Student: The target is the Pseudomonas aeruginosa UPF0225 protein PA14_50900: MTQPTCPCGSGDPLDDCCGRYHQGHPAPTAEALMRSRYSAYALGLVDYLRDTTLPAQQAGLDLDGIRAWSHGSTWLGLEVENHEVLGGQPEHARVTFVARWHDAEGEHAHRECSGFVQRNGRWYFLDPTVALKLGRNDPCPCGAGGKLKKCCGPWIT

The starting minibinder is: QLSKRLKRIVEAYKQIIEINGIKTYEEAKKAVEEGYMSGGPLSKKEMEQLLEEIRKYIEEKAKQ

Predicted complex (target, then binder):
């Protein structure tokens, strides 16, 4: 057996897959970012999960909860069902996937349709559980200058 | 009484409802059910509590 394979299920060694992004290389697509975040949960890389969330949402993250879920689970797999990139400025994407894990309560599967935004050469996850405390006509917190309702708002799902 | 975590999640989805002009419980329910659960998925009881709070919110808005 050579290098460990990436938890994301790509079939590649970790160091040639999500490990590159964990070390600081920007993920080239929203799907790559999403796979790297799944792998981060599997590997306990809580800071990576924080740092790859939209910066304006980072202070609102439940890092203790993220740590407990990451460390308290055996991660069973990831299946990416769809990756949709919509152009514009900034770019947005949607990735639909199923993540599976086991914990003290048994096996779980969660199908999720997650939104992402690219800013300054980096993709960020848009977390629907972190309130922005902004109105729909306020400037989008991604920093691109558009109104929230016409920028990241529709992509926070 | 809702947990601190669940209160935060309720507030976040109320914002999503307002930002995106969601008008029906069915639309809001779909957003909640397909959403990412930062910090882990909600228990069945917690999910029921969240959906009840969202239903109340939609119903109160409809009266206005």
């Amino acid at each position: 057996m050579t290098q460990p394979t990436c938890p994301c299920g790509s079939g590649d060694p970790l160091d040639d897959c999500c490990g590159r992004y964990h070390q600081g290389h920007p993920a080239p697509t929203a799907e790559a970012l999403m796979r790297s975040r799944y792998s981060a949960y599997a590997l306990g890389l809580v800071d990576y999960l924080r740092d790859t969330t939209l910066p304006a949402q980072q202070a609102g993250l439940d890092l203790d909860g993220i740590r407990a879920w990451s460390h308290g689970s055996t991660w069973l797999g990831l299946e990416v069902e769809n990756h949709e990139v919509l152009g514009g400025q900034p770019e947005h994407a949607r990735v639909t996937f199923v993540a599976r894990w086991h914990d003290a309560e048994g096996e779980h599967a969660h199908r999720e349709c997650s939104g992402f935004v690219q800013r300054n050469g980096r993709w960020y996850f848009l977390d629907p559980t972190v309130a922005l405390k902004l109105g729909r006509n306020d400037p989008c917190p991604c920093g691109a200058g558009g109104k929230l309702k016409k920028c990241c708002g529709p992509w926070i799902t | 009484q809702l947990s601190k975590r669940l209160k935060r999640i309720v507030e976040a989805y109320k914002q999503i409802i307002e930002i995106n002009g969601i008008k029906t419980y069915e639309e809001a329910k779909k957003a909640v059910e397909e959403g990412y659960m930062s910090g882990g998925p909600l228990s069945k009881k917690e999910m029921e509590q969240l959906l009840e709070e969202i239903r109340k919110y939609i119903e109160e808005k409809a009266k206005q």

Tutor: Every structure and binding outcome here is a prediction, with no affinity measurement behind it.

Student: What do p.Ala12Gly, p.Tyr25Phe and p.Tyr36Arg do to the binder?

Tutor: Computed binding goes down sharply. In helix 1, Gly12 loses alanine's packing against target Thr129, Val130 and Ala131. Loop residue Arg36 pairs with target Glu112, but gives up tyrosine's contacts with target Tyr41 and Trp69 and nears the target's like-charged Arg37. Either replacement could be responsible.

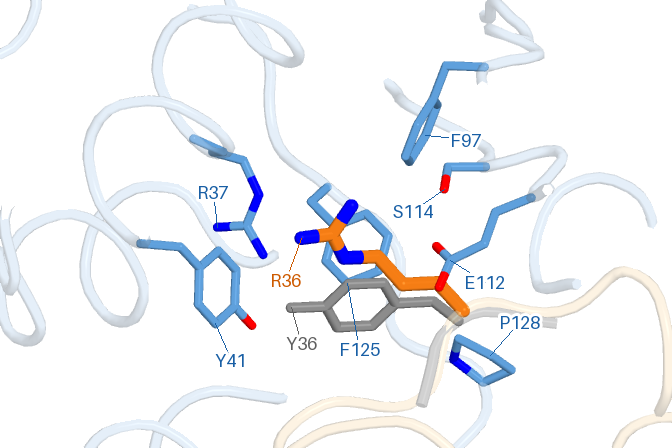
Replacement p.Tyr36Arg, old side chain gray and new orange, with target Arg37, Tyr41 and Glu112 in blue. Here and below, any dashes link polar atoms that lie close in one sampled model; the discussion ignores those that don't recur across predictions.

Student: And p.Gln15Thr, p.Asn20Tyr and p.Gly40Leu?

Tutor: Computed binding goes far down, and the binder's placement becomes uncertain. The parent's Gln15 and Asn20 hydrogen-bond to the target backbone, so losing these amides may loosen helix 1.

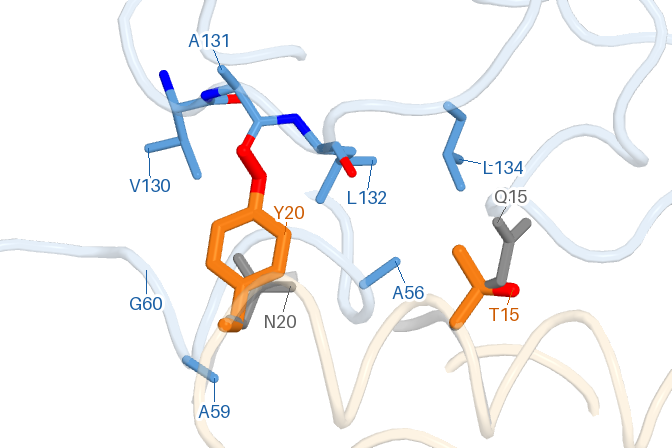
Replacements p.Asn20Tyr and p.Gln15Thr with target Ala131 and Leu132, the old binder overlaid on the new pose.

Student: What about p.Ile16Val, p.Gly39Ala and p.Pro41Gln?

Tutor: Computed binding goes down steeply, with no reliable pose. The parent's Ile16 rests against target Pro128 and Ile156, and its Pro41 against target Trp69 and Trp101, so weakened hydrophobic packing is plausible.

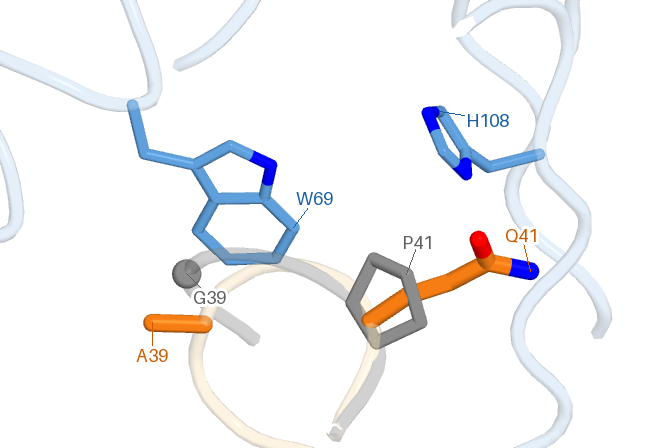
Replacements p.Pro41Gln and p.Gly39Ala with target Trp69 and His108, the old binder overlaid on the new pose.

Student: How does the variant with p.Gly35Ala, p.Tyr36Phe and p.Gly39Gln fare?

Tutor: Computed binding holds about level. Binder Phe36 loses the hydrogen bond to target Tyr41 but stays against the target's aromatic residues, while binder Gln39 reaches target Asp62 and Gly65. The parent stays.

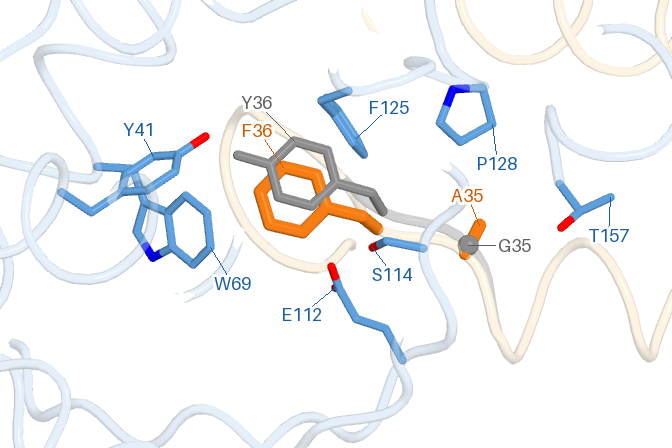
Replacements p.Tyr36Phe and p.Gly35Ala with target Tyr41, Trp69 and Pro128.

Student: And just p.Tyr36Phe with p.Gly39Ala?

Tutor: Computed binding goes up, making this the parent. Binder Phe36 sits among target Tyr41, Trp69, Phe97 and Phe125, a natural setting for a nonpolar ring. Binder Ala39 settles against target Asp62, Gly65 and Ile66, a patch that glycine only grazes. Neither replacement earns the credit alone.

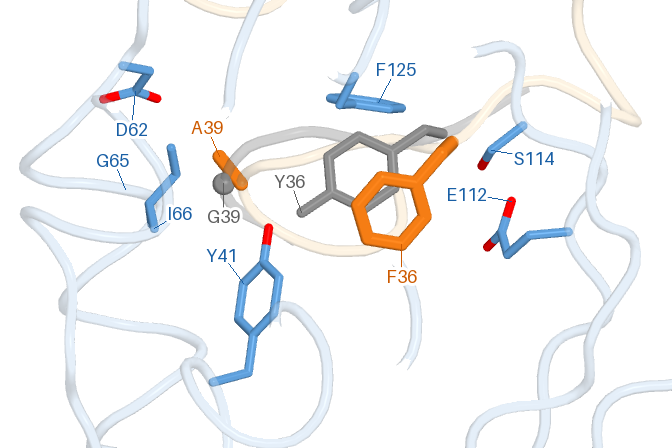
Replacements p.Tyr36Phe and p.Gly39Ala with target Tyr41, Asp62 and Phe125.

Student: What follows from p.Lys7Glu, p.Phe36Lys and p.Met37Ile?

Tutor: Computed binding goes down heavily. Putting a charge where the binder's Phe36 meets aromatic rings may contribute, but without a dependable pose the cause stays open.

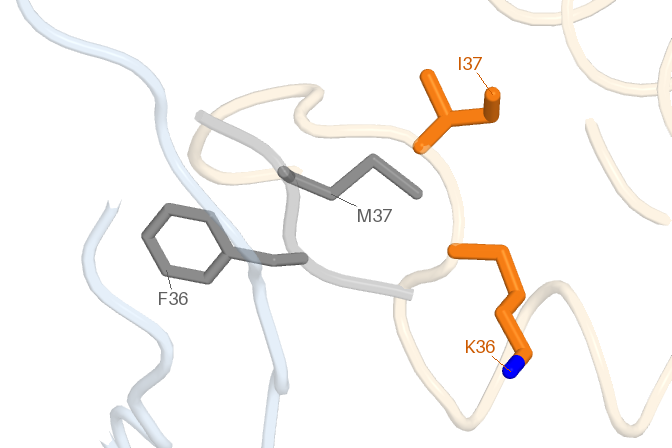
Replacements p.Phe36Lys and p.Met37Ile, the old binder overlaid on the new pose, with no target residue close enough to draw.

Student: How about p.Gly35Ala, p.Met37Arg and p.Lys45Glu?

Tutor: They send computed binding far down. Binder Ala35 and Arg37 gain contacts with target Pro128 and Thr129, while binder Tyr13 and Ile9 lose theirs with the same pair. Perhaps the loop displaces helix 1. Binder position 45 has no lasting contact either way.

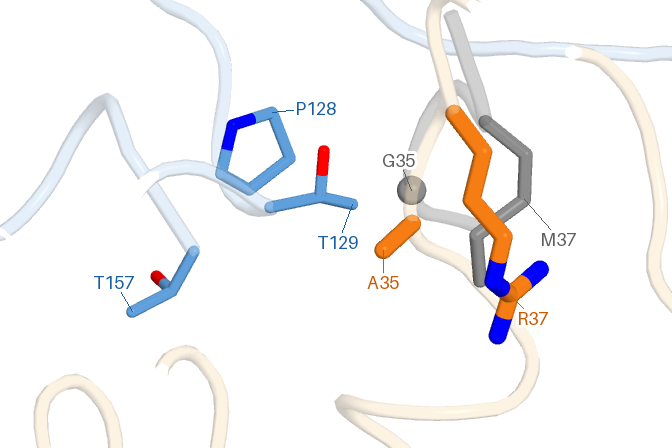
Replacements p.Gly35Ala and p.Met37Arg with target Pro128 and Thr129.

Student: And p.Gly21Glu, p.Ala31Arg and p.Gly35Ala?

Tutor: Computed binding goes up slightly, and all three carry forward. In a binder loop, Glu21 forms a salt bridge with target Arg136, which glycine cannot do. Arg31, in helix 2, hydrogen-bonds to the backbone of target Ile156. These polar contacts may explain the gain, since binder Ala35 only brushes the target.

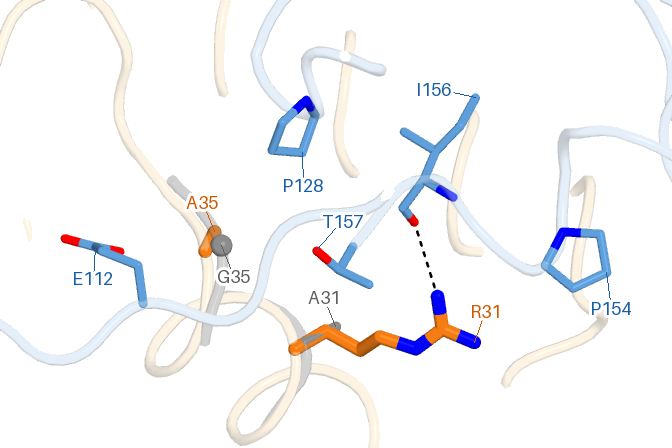
Replacements p.Gly35Ala and p.Ala31Arg with target Pro128, Ile156 and Thr157.

Student: What happens with p.Arg31Ile, p.Glu34Met and p.Pro41Ser?

Tutor: Computed binding goes down greatly, and the pose is doubtful. Isoleucine cannot reproduce binder Arg31's hydrogen bond, and serine offers the target's tryptophans less nonpolar surface than proline. Either loss might matter.

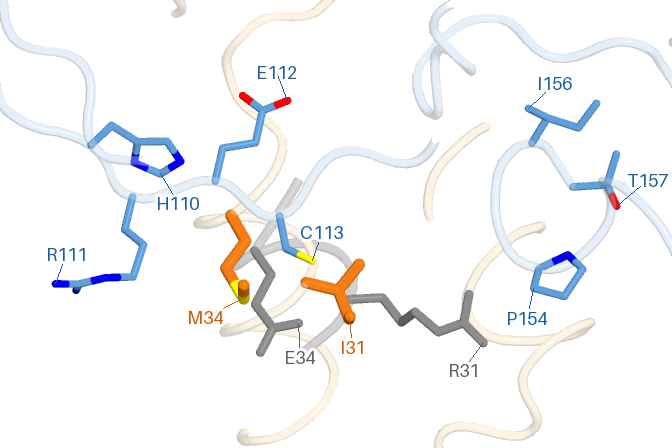
Replacements p.Glu34Met and p.Arg31Ile with target Cys113 and Ile156.

Student: And p.Tyr13Phe with p.Tyr25Phe?

Tutor: Computed binding is essentially unchanged, so the parent stays. Binder position 13 loses its hydrogen bond to the backbone of target Thr157, and position 25 makes no stable contact. Both hydroxyls seem dispensable.

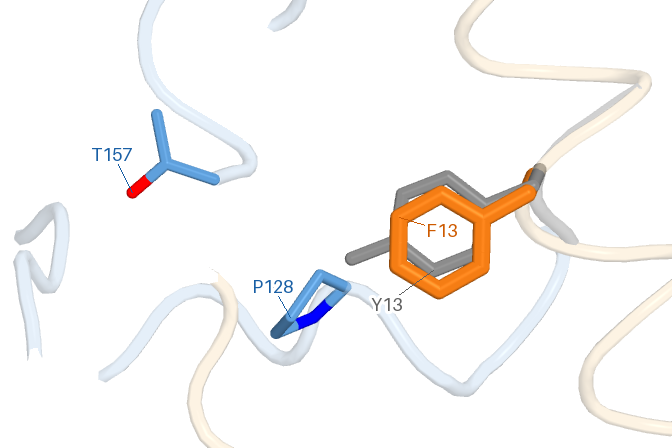
Replacement p.Tyr13Phe with target Pro128 and Thr157.

Student: What of p.Gln15Asn and p.Phe36Lys?

Tutor: Computed binding barely moves, and neither is kept. Binder Asn15 retains hydrogen bonds to the target backbone. Binder Lys36 lies against the aromatic rings and pairs with target Glu112, which may compensate for the lost phenyl group. Lysine alone therefore seems insufficient to explain the earlier drop.

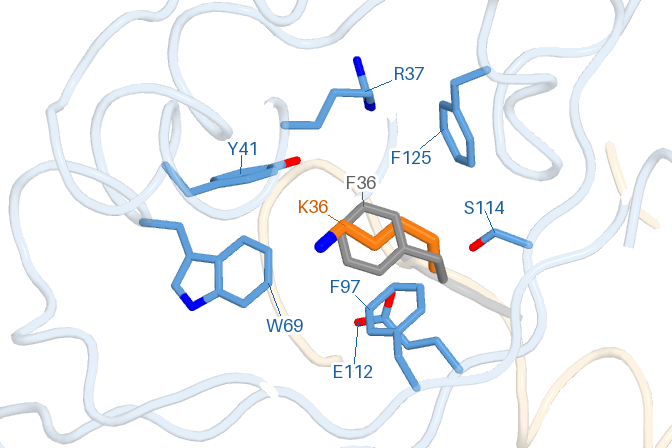
Replacement p.Phe36Lys with target Tyr41, Trp69 and Glu112.

Student: How do p.Arg8Lys, p.Tyr13Phe and p.Met37Tyr fare?

Tutor: They nudge computed binding up, and this variant becomes the parent. Binder Tyr37 lies against target Thr129, which methionine only skims, and binder Ala35 now meets target Pro128. This packing may outweigh the hydrogen bonds lost from binder positions 8 and 13.

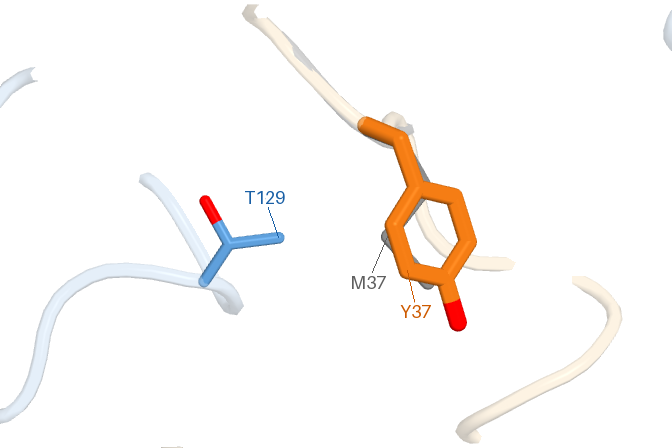
Replacement p.Met37Tyr with target Thr129.

Student: And p.Glu18Tyr, p.Glu34Leu and p.Ala35Leu?

Tutor: Computed binding goes down a long way. Binder position 34 loses its backbone hydrogen bond with target Cys113. Although binder Tyr18 and Leu35 add contacts, its Gln15 and Ile16 lose some, suggesting that the extra bulk shifts the fit.

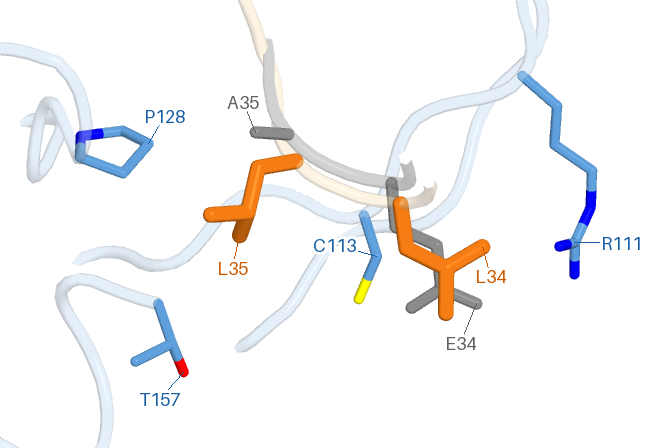
Replacements p.Ala35Leu and p.Glu34Leu with target Cys113, Pro128 and Thr157.

Student: What about p.Gln15Asn, p.Phe36Arg and p.Ala39Gly?

Tutor: Computed binding stays about the same, leaving the parent in place. Binder Arg36 keeps the aromatic contacts and pairs with target Glu112, perhaps offsetting looser packing by binder Gly39. Since arginine can fit here, p.Ala12Gly becomes more suspect in the first variant, though the parents differ.

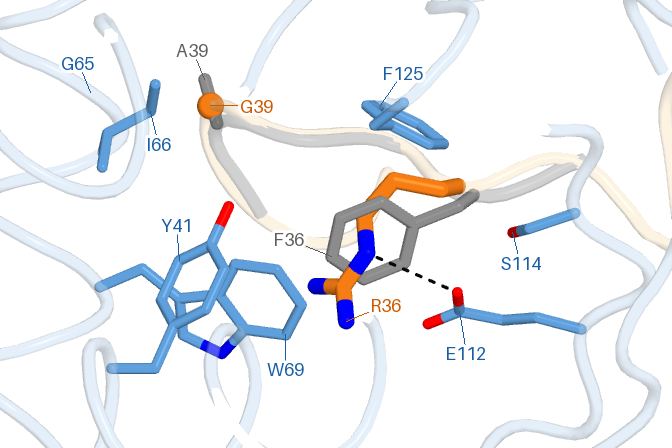
Replacements p.Phe36Arg and p.Ala39Gly with target Gly65, Trp69 and Glu112.

Student: What comes of p.Gln15Ile, p.Asn20Trp and p.Glu21Trp?

Tutor: Computed binding goes down markedly. The binder loses hydrogen bonds to the backbone of target Leu132, Lys133 and Gly153, plus the salt bridge to target Arg136. Binder Trp20 finds new packing, but its Ala12 and Ile16 lose some. Hydrophobic bulk appears a poor substitute for these polar contacts.

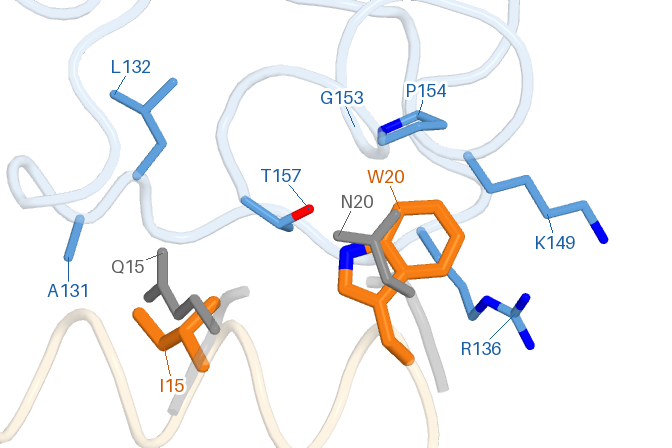
Replacements p.Asn20Trp and p.Gln15Ile with target Leu132, Gly153 and Pro154.

Student: And p.Ile19Glu, p.Asn20Phe and p.Glu34Phe?

Tutor: Computed binding goes far down, with no trustworthy placement. The parent's Ile19 packs against target Leu148, where a charge may be unwelcome, and phenylalanine cannot supply binder Asn20's hydrogen bond.

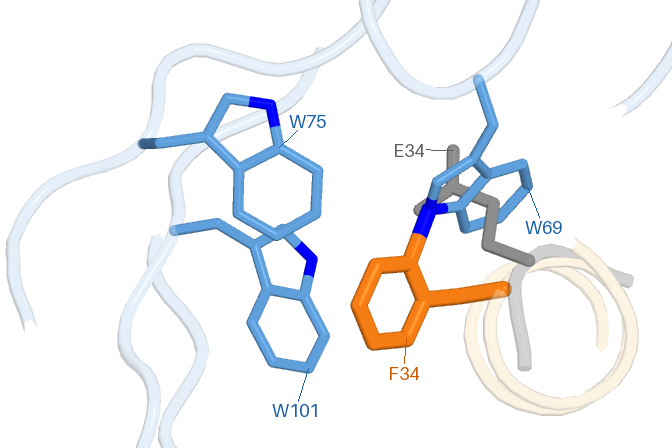
Replacement p.Glu34Phe with target Trp69, Trp75 and Trp101, the old binder overlaid on the new pose.

Student: How about p.Phe36Lys with p.Ala39Arg?

Tutor: Computed binding goes down. Both binder positions keep their packing, and they add salt bridges to target Glu112 and Asp62 respectively, so the contacts do not explain the decline.

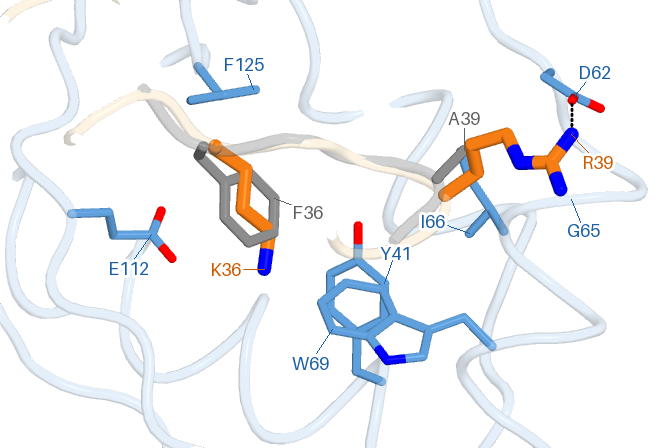
Replacements p.Phe36Lys and p.Ala39Arg with target Asp62, Trp69 and Glu112.

Student: Which design is best overall?

Tutor: The one carrying p.Arg8Lys, p.Tyr13Phe, p.Gly21Glu, p.Ala31Arg, p.Gly35Ala, p.Tyr36Phe, p.Met37Tyr and p.Gly39Ala. Its computed binding is far above the start's, with a confidently predicted interface: QLSKRLKKIVEAFKQIIEINEIKTYEEAKKRVEEAFYSAGPLSKKEMEQLLEEIRKYIEEKAKQ

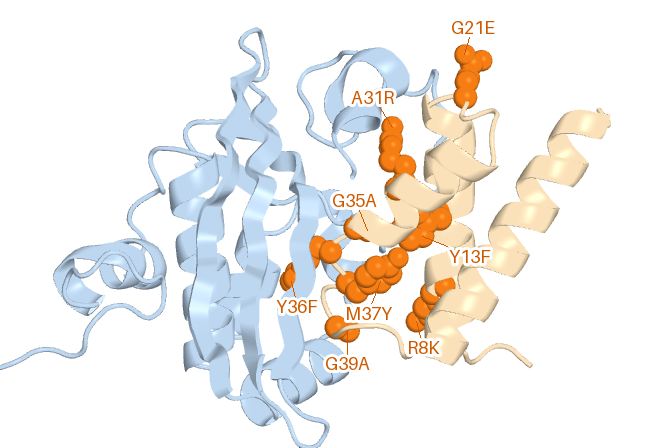
The final complex, target pale blue and binder pale orange, with side chains that differ from the start as orange spheres.

Student: What does this target want from a binder?

Tutor: Along helix 1, the predictions favor nonpolar Ala12, Ile16 and Ile19 for packing, with amides at 15 and 20 to hydrogen-bond to the target backbone. Just beyond, binder Glu21 suits target Arg136, and binder Glu34 preserves a backbone hydrogen bond with target Cys113.

In the following binder loop, they favor alanine at 35 and 39, Tyr37 against target Thr129, Ser38 hydrogen-bonding to target Asp127, and Pro41 against the target's tryptophans. Binder Phe36 suits the aromatic pocket, where lysine or arginine is tolerated only in some combinations.

They disfavor variants that trade the helix's amides for hydrophobic bulk, shrink its packing residues, or replace binder Glu34 or Pro41, although each of these warnings rests on replacements made together.